Recognition of a PIN domain nuclease by a nanobody

The target is a PIN domain nuclease, or possibly one domain of it, from an unclassified member of the Syntrophobacterales. The site spans several helices and their adjoining loops, with both nonpolar and charged side chains. Every structure and outcome described here is computed, and none has been measured.

Target sequence: MIAVDTNILVRYAVKDDRRQTLLATNFLASHQCYVLKTVLLELIWVLSSPLGYQLGRAMVVGRVRHILGLPTVAMEEALQAAQALDWYLGLVQSCRLNQILTNDSGY

Starting nanobody: EVQLVESGGGLVQAGGSLRLFCAASGFTVSDYNMAWLRQAPGKRREWVALILTSGNLFYADSVKDRFTISRDNAKNTVSLQMNSLKPEDTAIYFCARADPEGNILWGQGTQVTVSS

Folding the sequences together gives this model.
């Protein structure tokens, strides 16, 4: 089992270069990969940051869930990671809904 | 005082090279995710290169294989080596630091002009 590097996951998630995407896909298909919590946090940051790919939270969560659902991928503390992704996605929607319903910046 | 100061910009012919430097004071560059961005006239500021605290590197498609970001922890600087420059690379180049709260510290920028 190999602790996977954030670079491989970003290339797989964004598919911004055909050769690098193919290499990342083959790596994830041919090895038993382990995703550390620190790597997950880096992945989310690179995908979502205004200094990076600037993907919306729903897109980030969708891409991350796809990776974590691969048969060759295991996640450090998988239940906690899944709950954190649910919270991350729900918090964005909840904050927007609260602002609309309360007409206020509470929270 | 916490600040970023860019240098190394200038005028260069297409196909040429430049190296930009970002000197940080008041914090250690290896403790933060650092970035180079650029803004061409009349365009939005766009991401160019990232260096994470882990040392992982990421590049925008438009500069991949031509630009290299690096960090010198002894000098507390981040650099951008720019090779095979094109007129489309003409822009003000900014160094940036991201903190964990999402705030961004910007440098003043350095002008890069690539003539055809």
């Amino acid at each position: 089992m190999i602790a996977v590097d954030t670079n491989i996951l970003v290339r797989y998630a964004v598919k911004d270069d055909r050769r690098q995407t193919l290499l990342a896909t083959n790596f994830l298909a041919s090895h038993q990969c382990y995703v550390l919590k620190t790597v997950l946090l880096e992945l989310i940051w690179v995908l979502s940051s205004p200094l990076g790919y600037q993907l919306g939270r729903a897109m980030v969560v969708g891409r991350v869930r796809h990776i974590l659902g691969l048969p060759t991928v295991a996640m450090e503390e998988a239940l906690q990671a899944a709950q954190a992704l649910d919270w991350y996605l729900g918090l964005v929607q909840s904050c927007r809904l609260n602002q609309i319903l309360t007409n206020d910046s509470g929270y | 005082e916490v600040q970023l100061v860019e240098s190394g910009g200038g005028l260069v012919q297409a196909g040429g090279s430049l190296r930009l430097f970002c000197a940080a004071s008041g914090f250690t560059v290896s403790d933060y995710n650092m970035a180079w961005l650029r803004q061409a006239p009349g365009k939005r500021r766009e991401w160019v290169a990232l260096i994470l605290t882990s040392g992982n590197l990421f590049y925008a498609d438009s500069v991949k294989d031509r630009f290299t970001i690096s960090r010198d922890n002894a000098k507390n600087t981040v650099s951008l080596q720019m090779n095979s420059l094109k007129p489309e690379d003409t822009a003000i180049y900014f160094c940036a630091r991201a903190d964990p709260e999402g705030n961004i510290l910007w440098g003043q920028g350095t002008q890069v002009t690539v003539s055809s």

Numbering is sequential along each chain. In the starting model, the nanobody's framework and CDR residues surround the target's Leu51, while CDR2 lies along target Asn7, Val10, Glu42, Trp45 and Val46. Each design adds one nanobody mutation to the best design so far and is compared with it.

S54L replaces a CDR2 serine that hydrogen-bonds to the target's Glu42. The design comes out far behind in the prediction, with no dependable binding pose. Leucine cannot donate that bond, and probably leaves the carboxylate facing hydrocarbon.

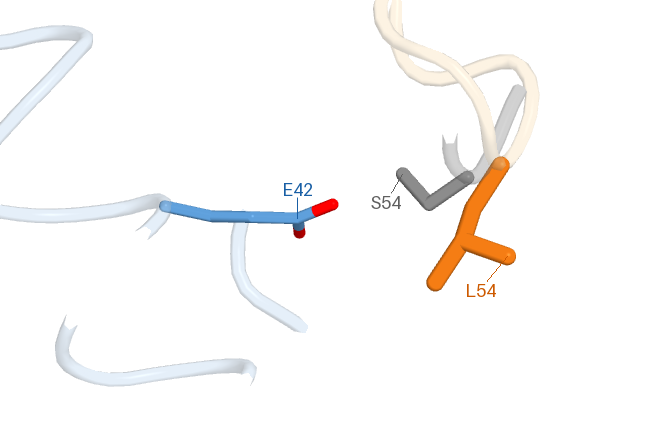
S54L beside Glu42, with the old side chain in gray, the new one in orange and the target in blue. Only one of the repeated predictions is pictured each time, with dashes for its possible hydrogen bonds; some don't hold up in repeat predictions, and the text doesn't count them.

A96L enlarges a CDR3 alanine that rests against target Leu51. This design is predicted to bind much worse, and its placement is uncertain. With several nanobody residues already around Leu51, the added bulk may take space that the target needs.

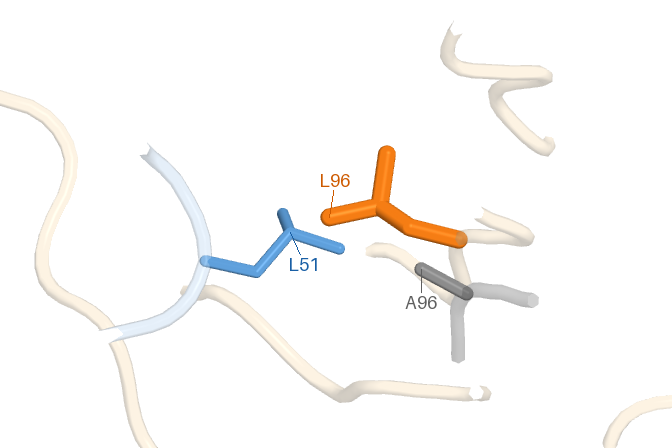
A96L and target Leu51.

A98F puts an aromatic ring in place of the CDR3 alanine touching target Trp45. The prediction leaves it far behind, without a settled pose. Aromatic side chains often pair well, but a broad, rigid ring may not fit here.

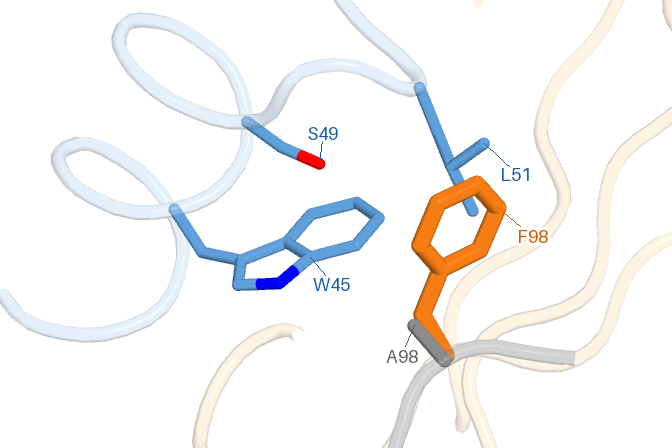
A98F, overlaid on the earlier pose, with target Trp45, Ser49 and Leu51.

T53S trims a CDR2 threonine that only grazes target Glu42. Predicted binding is about the same, and the mutation is not kept. The serine has no persistent contact with the target, suggesting that this side chain contributes little.

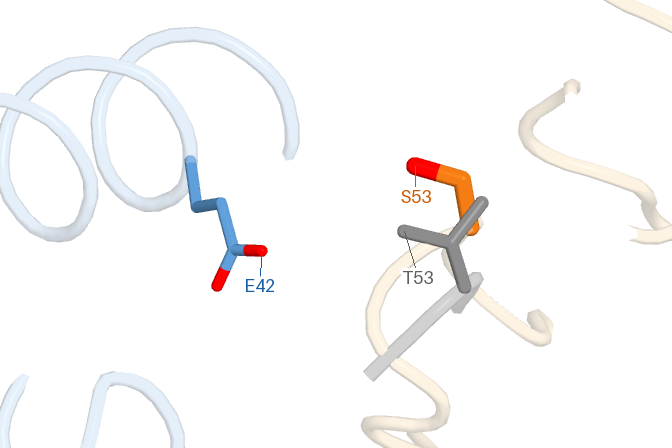
T53S near target Glu42.

F58L changes the CDR2 phenylalanine lying against target Asn7, Val10 and Val46. It comes out ahead in the prediction and becomes the best design so far. Leucine keeps the same partners, and the backbone of neighboring Leu57 gains a hydrogen bond to target Asn7. Elsewhere, nanobody Leu50 loses touch with target Leu51, and nanobody Leu52 with target Val46. A smaller nonpolar side chain plausibly covers the patch while letting the CDR2 backbone settle closer.

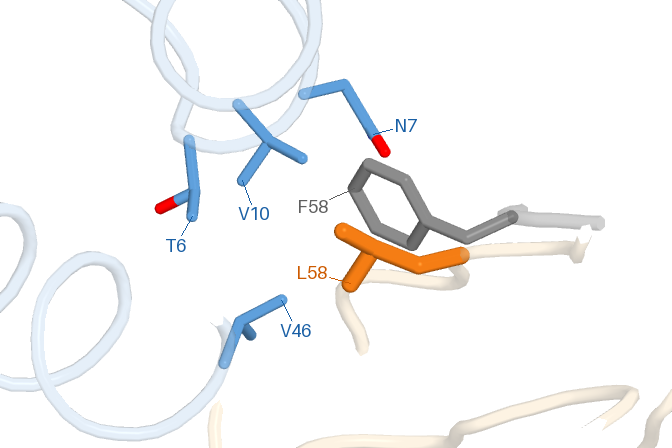
F58L with target Thr6, Asn7, Val10 and Val46.

A35W, made with F58L in place, swaps a CDR1 alanine in contact with target Leu51 for tryptophan. Predicted binding is far worse, and no reliable complex emerges. As at position 96, a large side chain probably fills the hollow that receives Leu51.

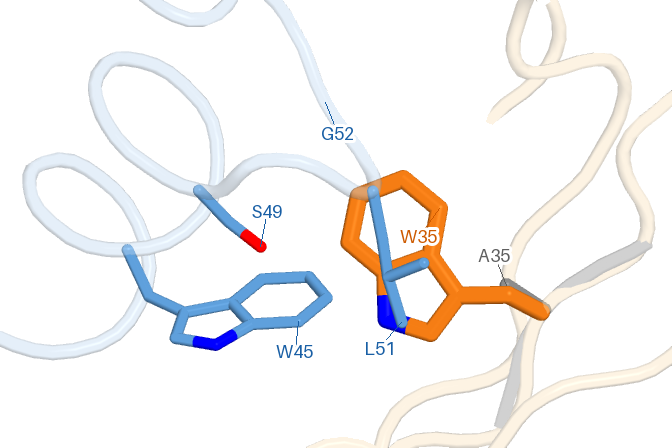
A35W, overlaid on the earlier pose, with target Trp45, Ser49, Leu51 and Gly52.

L58S substitutes serine for the leucine covering target Asn7, Val10 and Val46. The design falls far behind in the prediction and cannot be placed with confidence. Phenylalanine and leucine both offer the two valines a nonpolar surface, whereas serine is likely too short and polar to cover them.

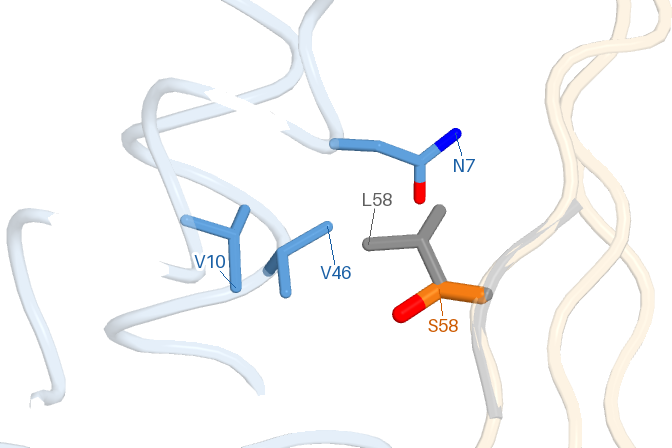
L58S, overlaid on the earlier pose, with target Asn7, Val10 and Val46.

S54P returns to the serine bonded to target Glu42. It is predicted to bind much worse and yields no trustworthy pose. Proline, like leucine, lacks a side-chain donor, and its ring may also distort the CDR2 turn.

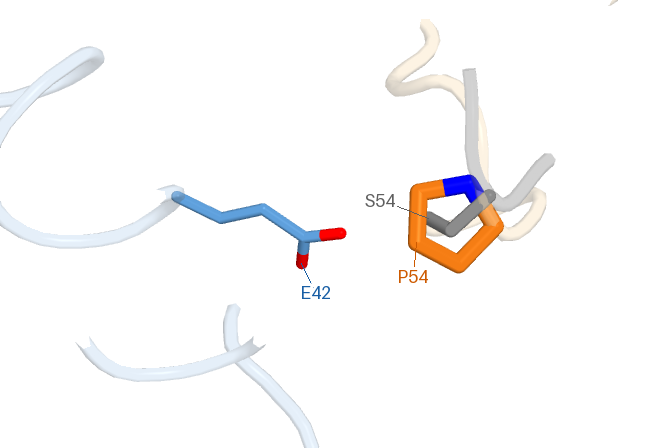
S54P beside target Glu42.

L52T shortens a CDR2 leucine that lies against target Glu42 and Trp45. The computed result is far behind, with the binding mode unresolved. Threonine is more polar and branches nearer the backbone, so it may fail to reach across the tryptophan.

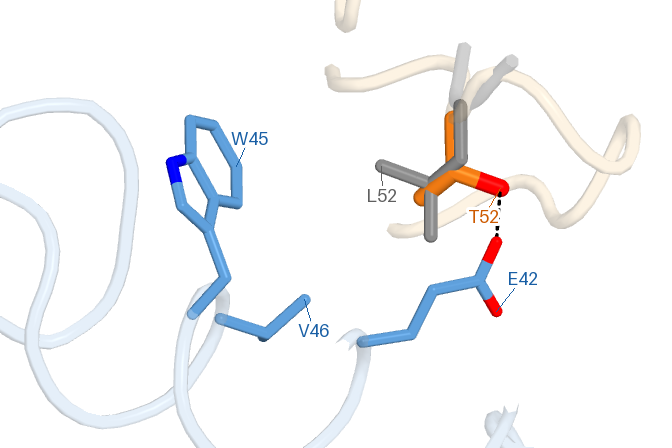
L52T with target Glu42, Trp45 and Val46.

E101V alters a CDR3 glutamate that has no lasting contact with the target. The design comes out roughly level in the prediction and is not carried forward. Valine does touch target Cys95, but this contact at the margin of the site apparently adds little.

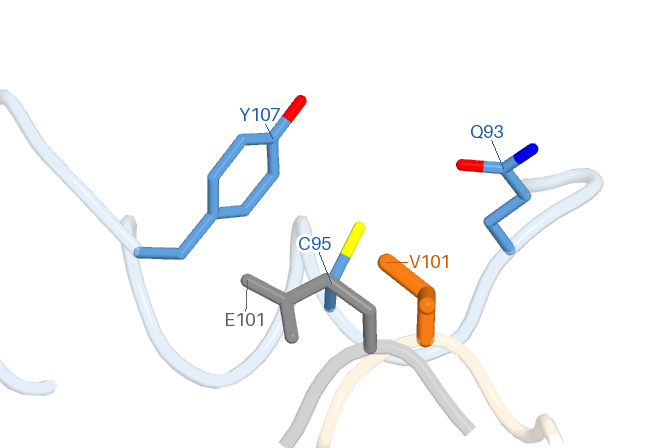
E101V with target Gln93, Cys95 and Tyr107.

N56Y replaces a CDR2 asparagine that, in the best design so far, hydrogen-bonds to target Asp5, Thr6 and Glu42. Binding is predicted to be far worse, and the pose is left in doubt. A compact amide can serve several close polar partners, while tyrosine probably crowds them and holds its hydroxyl too far out.

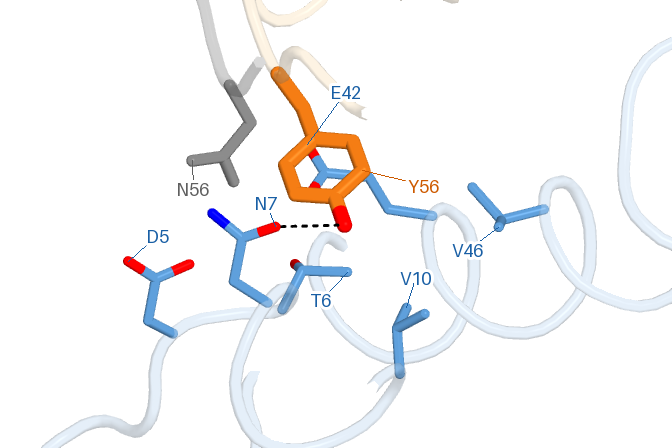
N56Y with target Asp5, Thr6, Asn7, Val10, Glu42 and Val46.

A98E gives a longer, acidic side chain to the alanine touching target Trp45. This design is predicted to bind better, and A98E joins F58L in the best design so far. Glutamate still lies against Trp45 and now hydrogen-bonds to both it and target Ser49, although nanobody Asn56 loses its bond to target Asp5. The likely advantage is a flexible stem ending in a carboxylate that can accept bonds from the indole NH and the serine.

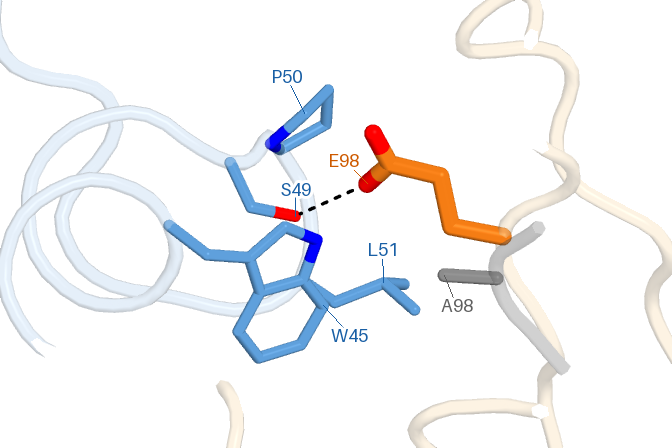
A98E with target Trp45, Ser49, Pro50 and Leu51.

E98I exchanges that glutamate, bonded to target Trp45 and Ser49, for isoleucine. It lands far behind in the prediction, with no convincing pose. Isoleucine cannot form those bonds, and its branched bulk may obstruct groups that the original alanine left clear.

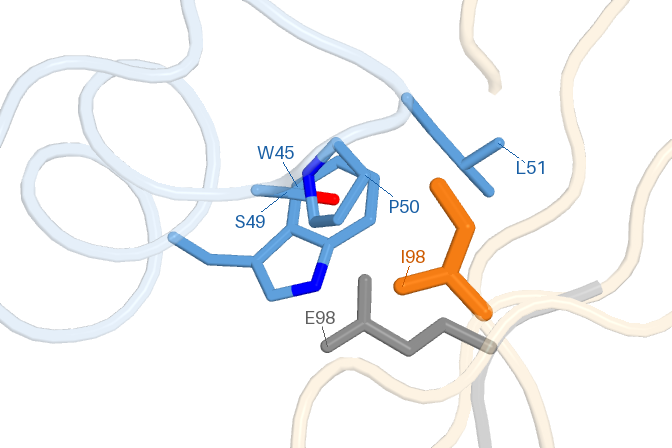
E98I, overlaid on the earlier pose, with target Trp45, Ser49, Pro50 and Leu51.

E98M replaces the same hydrogen-bonding glutamate with a side chain of similar length and flexibility. Predicted binding is much worse, again without a dependable pose. Reach alone therefore seems insufficient. The results for phenylalanine, isoleucine and methionine suggest that a side chain larger than alanine needs to satisfy the target's polar groups here.

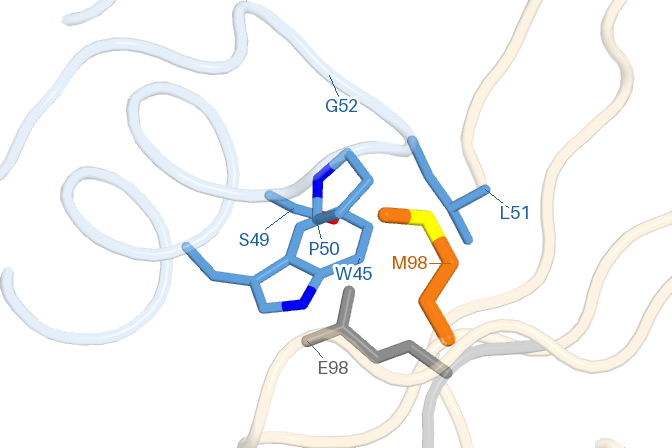
E98M, overlaid on the earlier pose, with target Trp45, Ser49, Pro50, Leu51 and Gly52.

L50H changes a CDR2 leucine that now rests on target Trp45 and Val46. The design comes out far behind in the prediction, and its orientation on the target is uncertain. A flat, polar imidazole is probably a poor match for this nonpolar contact.

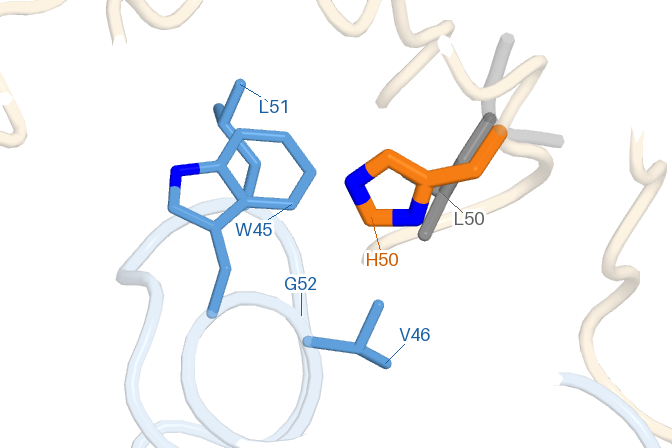
L50H with target Trp45, Val46, Leu51 and Gly52.

S54D puts aspartate in place of the serine that bonds to target Glu42. It is predicted to bind far worse. The model sets the new carboxylate close to that of Glu42, so a hydrogen bond gives way to likely repulsion. All three replacements at this position remove the hydroxyl donor, which may be their shared weakness.

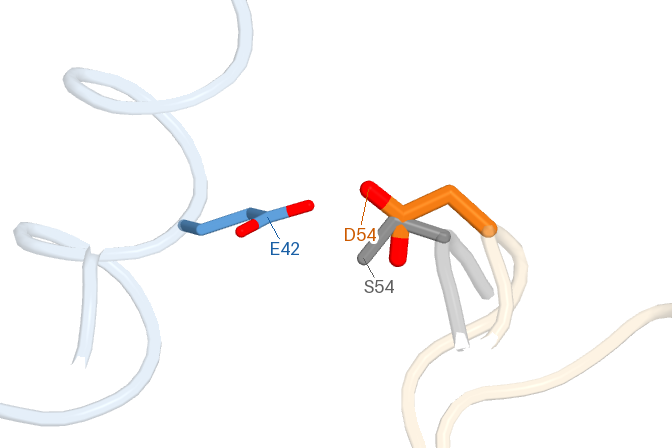
S54D beside target Glu42.

L52T is tried again, now with A98E present, at the leucine contacting target Glu42 and Trp45. The prediction puts it far behind, and no stable pose is found. The added bonds from nanobody Glu98 apparently cannot make up for losing this leucine.

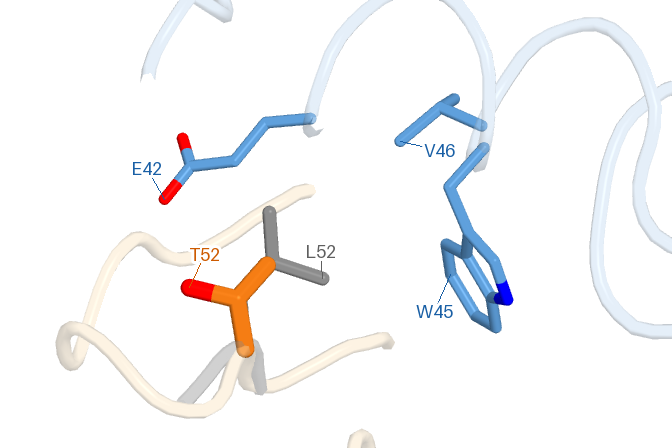
L52T, overlaid on the earlier pose, with target Glu42, Trp45 and Val46.

Y59D changes a CDR2 tyrosine whose backbone hydrogen-bonds to target Arg11. Predicted binding is essentially unchanged, and the mutation is not retained. Aspartate keeps the backbone bond and forms a salt bridge with Arg11, but nanobody Asp61 loses its own bridge to that arginine. One ion pair seems simply to replace another.

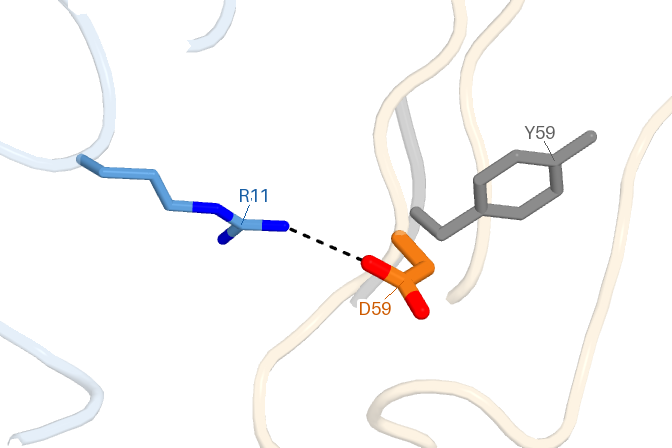
Y59D and target Arg11.

The best design overall carries F58L+A98E. It is predicted to bind far better than the starting nanobody, though confidence in its modelled interface is only moderate.

Final nanobody: EVQLVESGGGLVQAGGSLRLFCAASGFTVSDYNMAWLRQAPGKRREWVALILTSGNLLYADSVKDRFTISRDNAKNTVSLQMNSLKPEDTAIYFCAREDPEGNILWGQGTQVTVSS

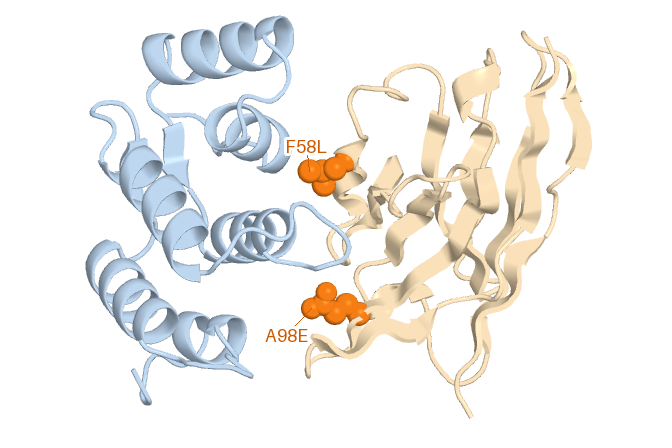
The final complex, with the target in pale blue, the nanobody in pale orange and the mutated side chains as orange spheres.

Against this target, the predictions favor a roomy nonpolar pocket for its Leu51. Nanobody Leu37, Trp47, Ile104 and Trp106 form this pocket with Ala35 and Ala96, and both alanines are best kept small. Leucines at nanobody positions 50, 52 and 58 suit the surface around target Trp45, Val46 and Val10. Polar replacements fare poorly at all three, and leucine is preferred to phenylalanine at 58.

The predictions also favor well-placed polar partners: the small donors Ser54 and Asn56 facing target Glu42, and the acceptor Glu98 facing target Trp45 and Ser49. The backbones of nanobody Leu57 and Tyr59 add bonds to target Asn7 and Arg11, while the changes tried at positions 53, 59 and 101 make little difference. The features to avoid are bulk around target Leu51, a large ring at nanobody position 56, a large nonpolar side chain at 98, and loss of the donor at 54, whether to a nonpolar residue or to a negative charge beside target Glu42.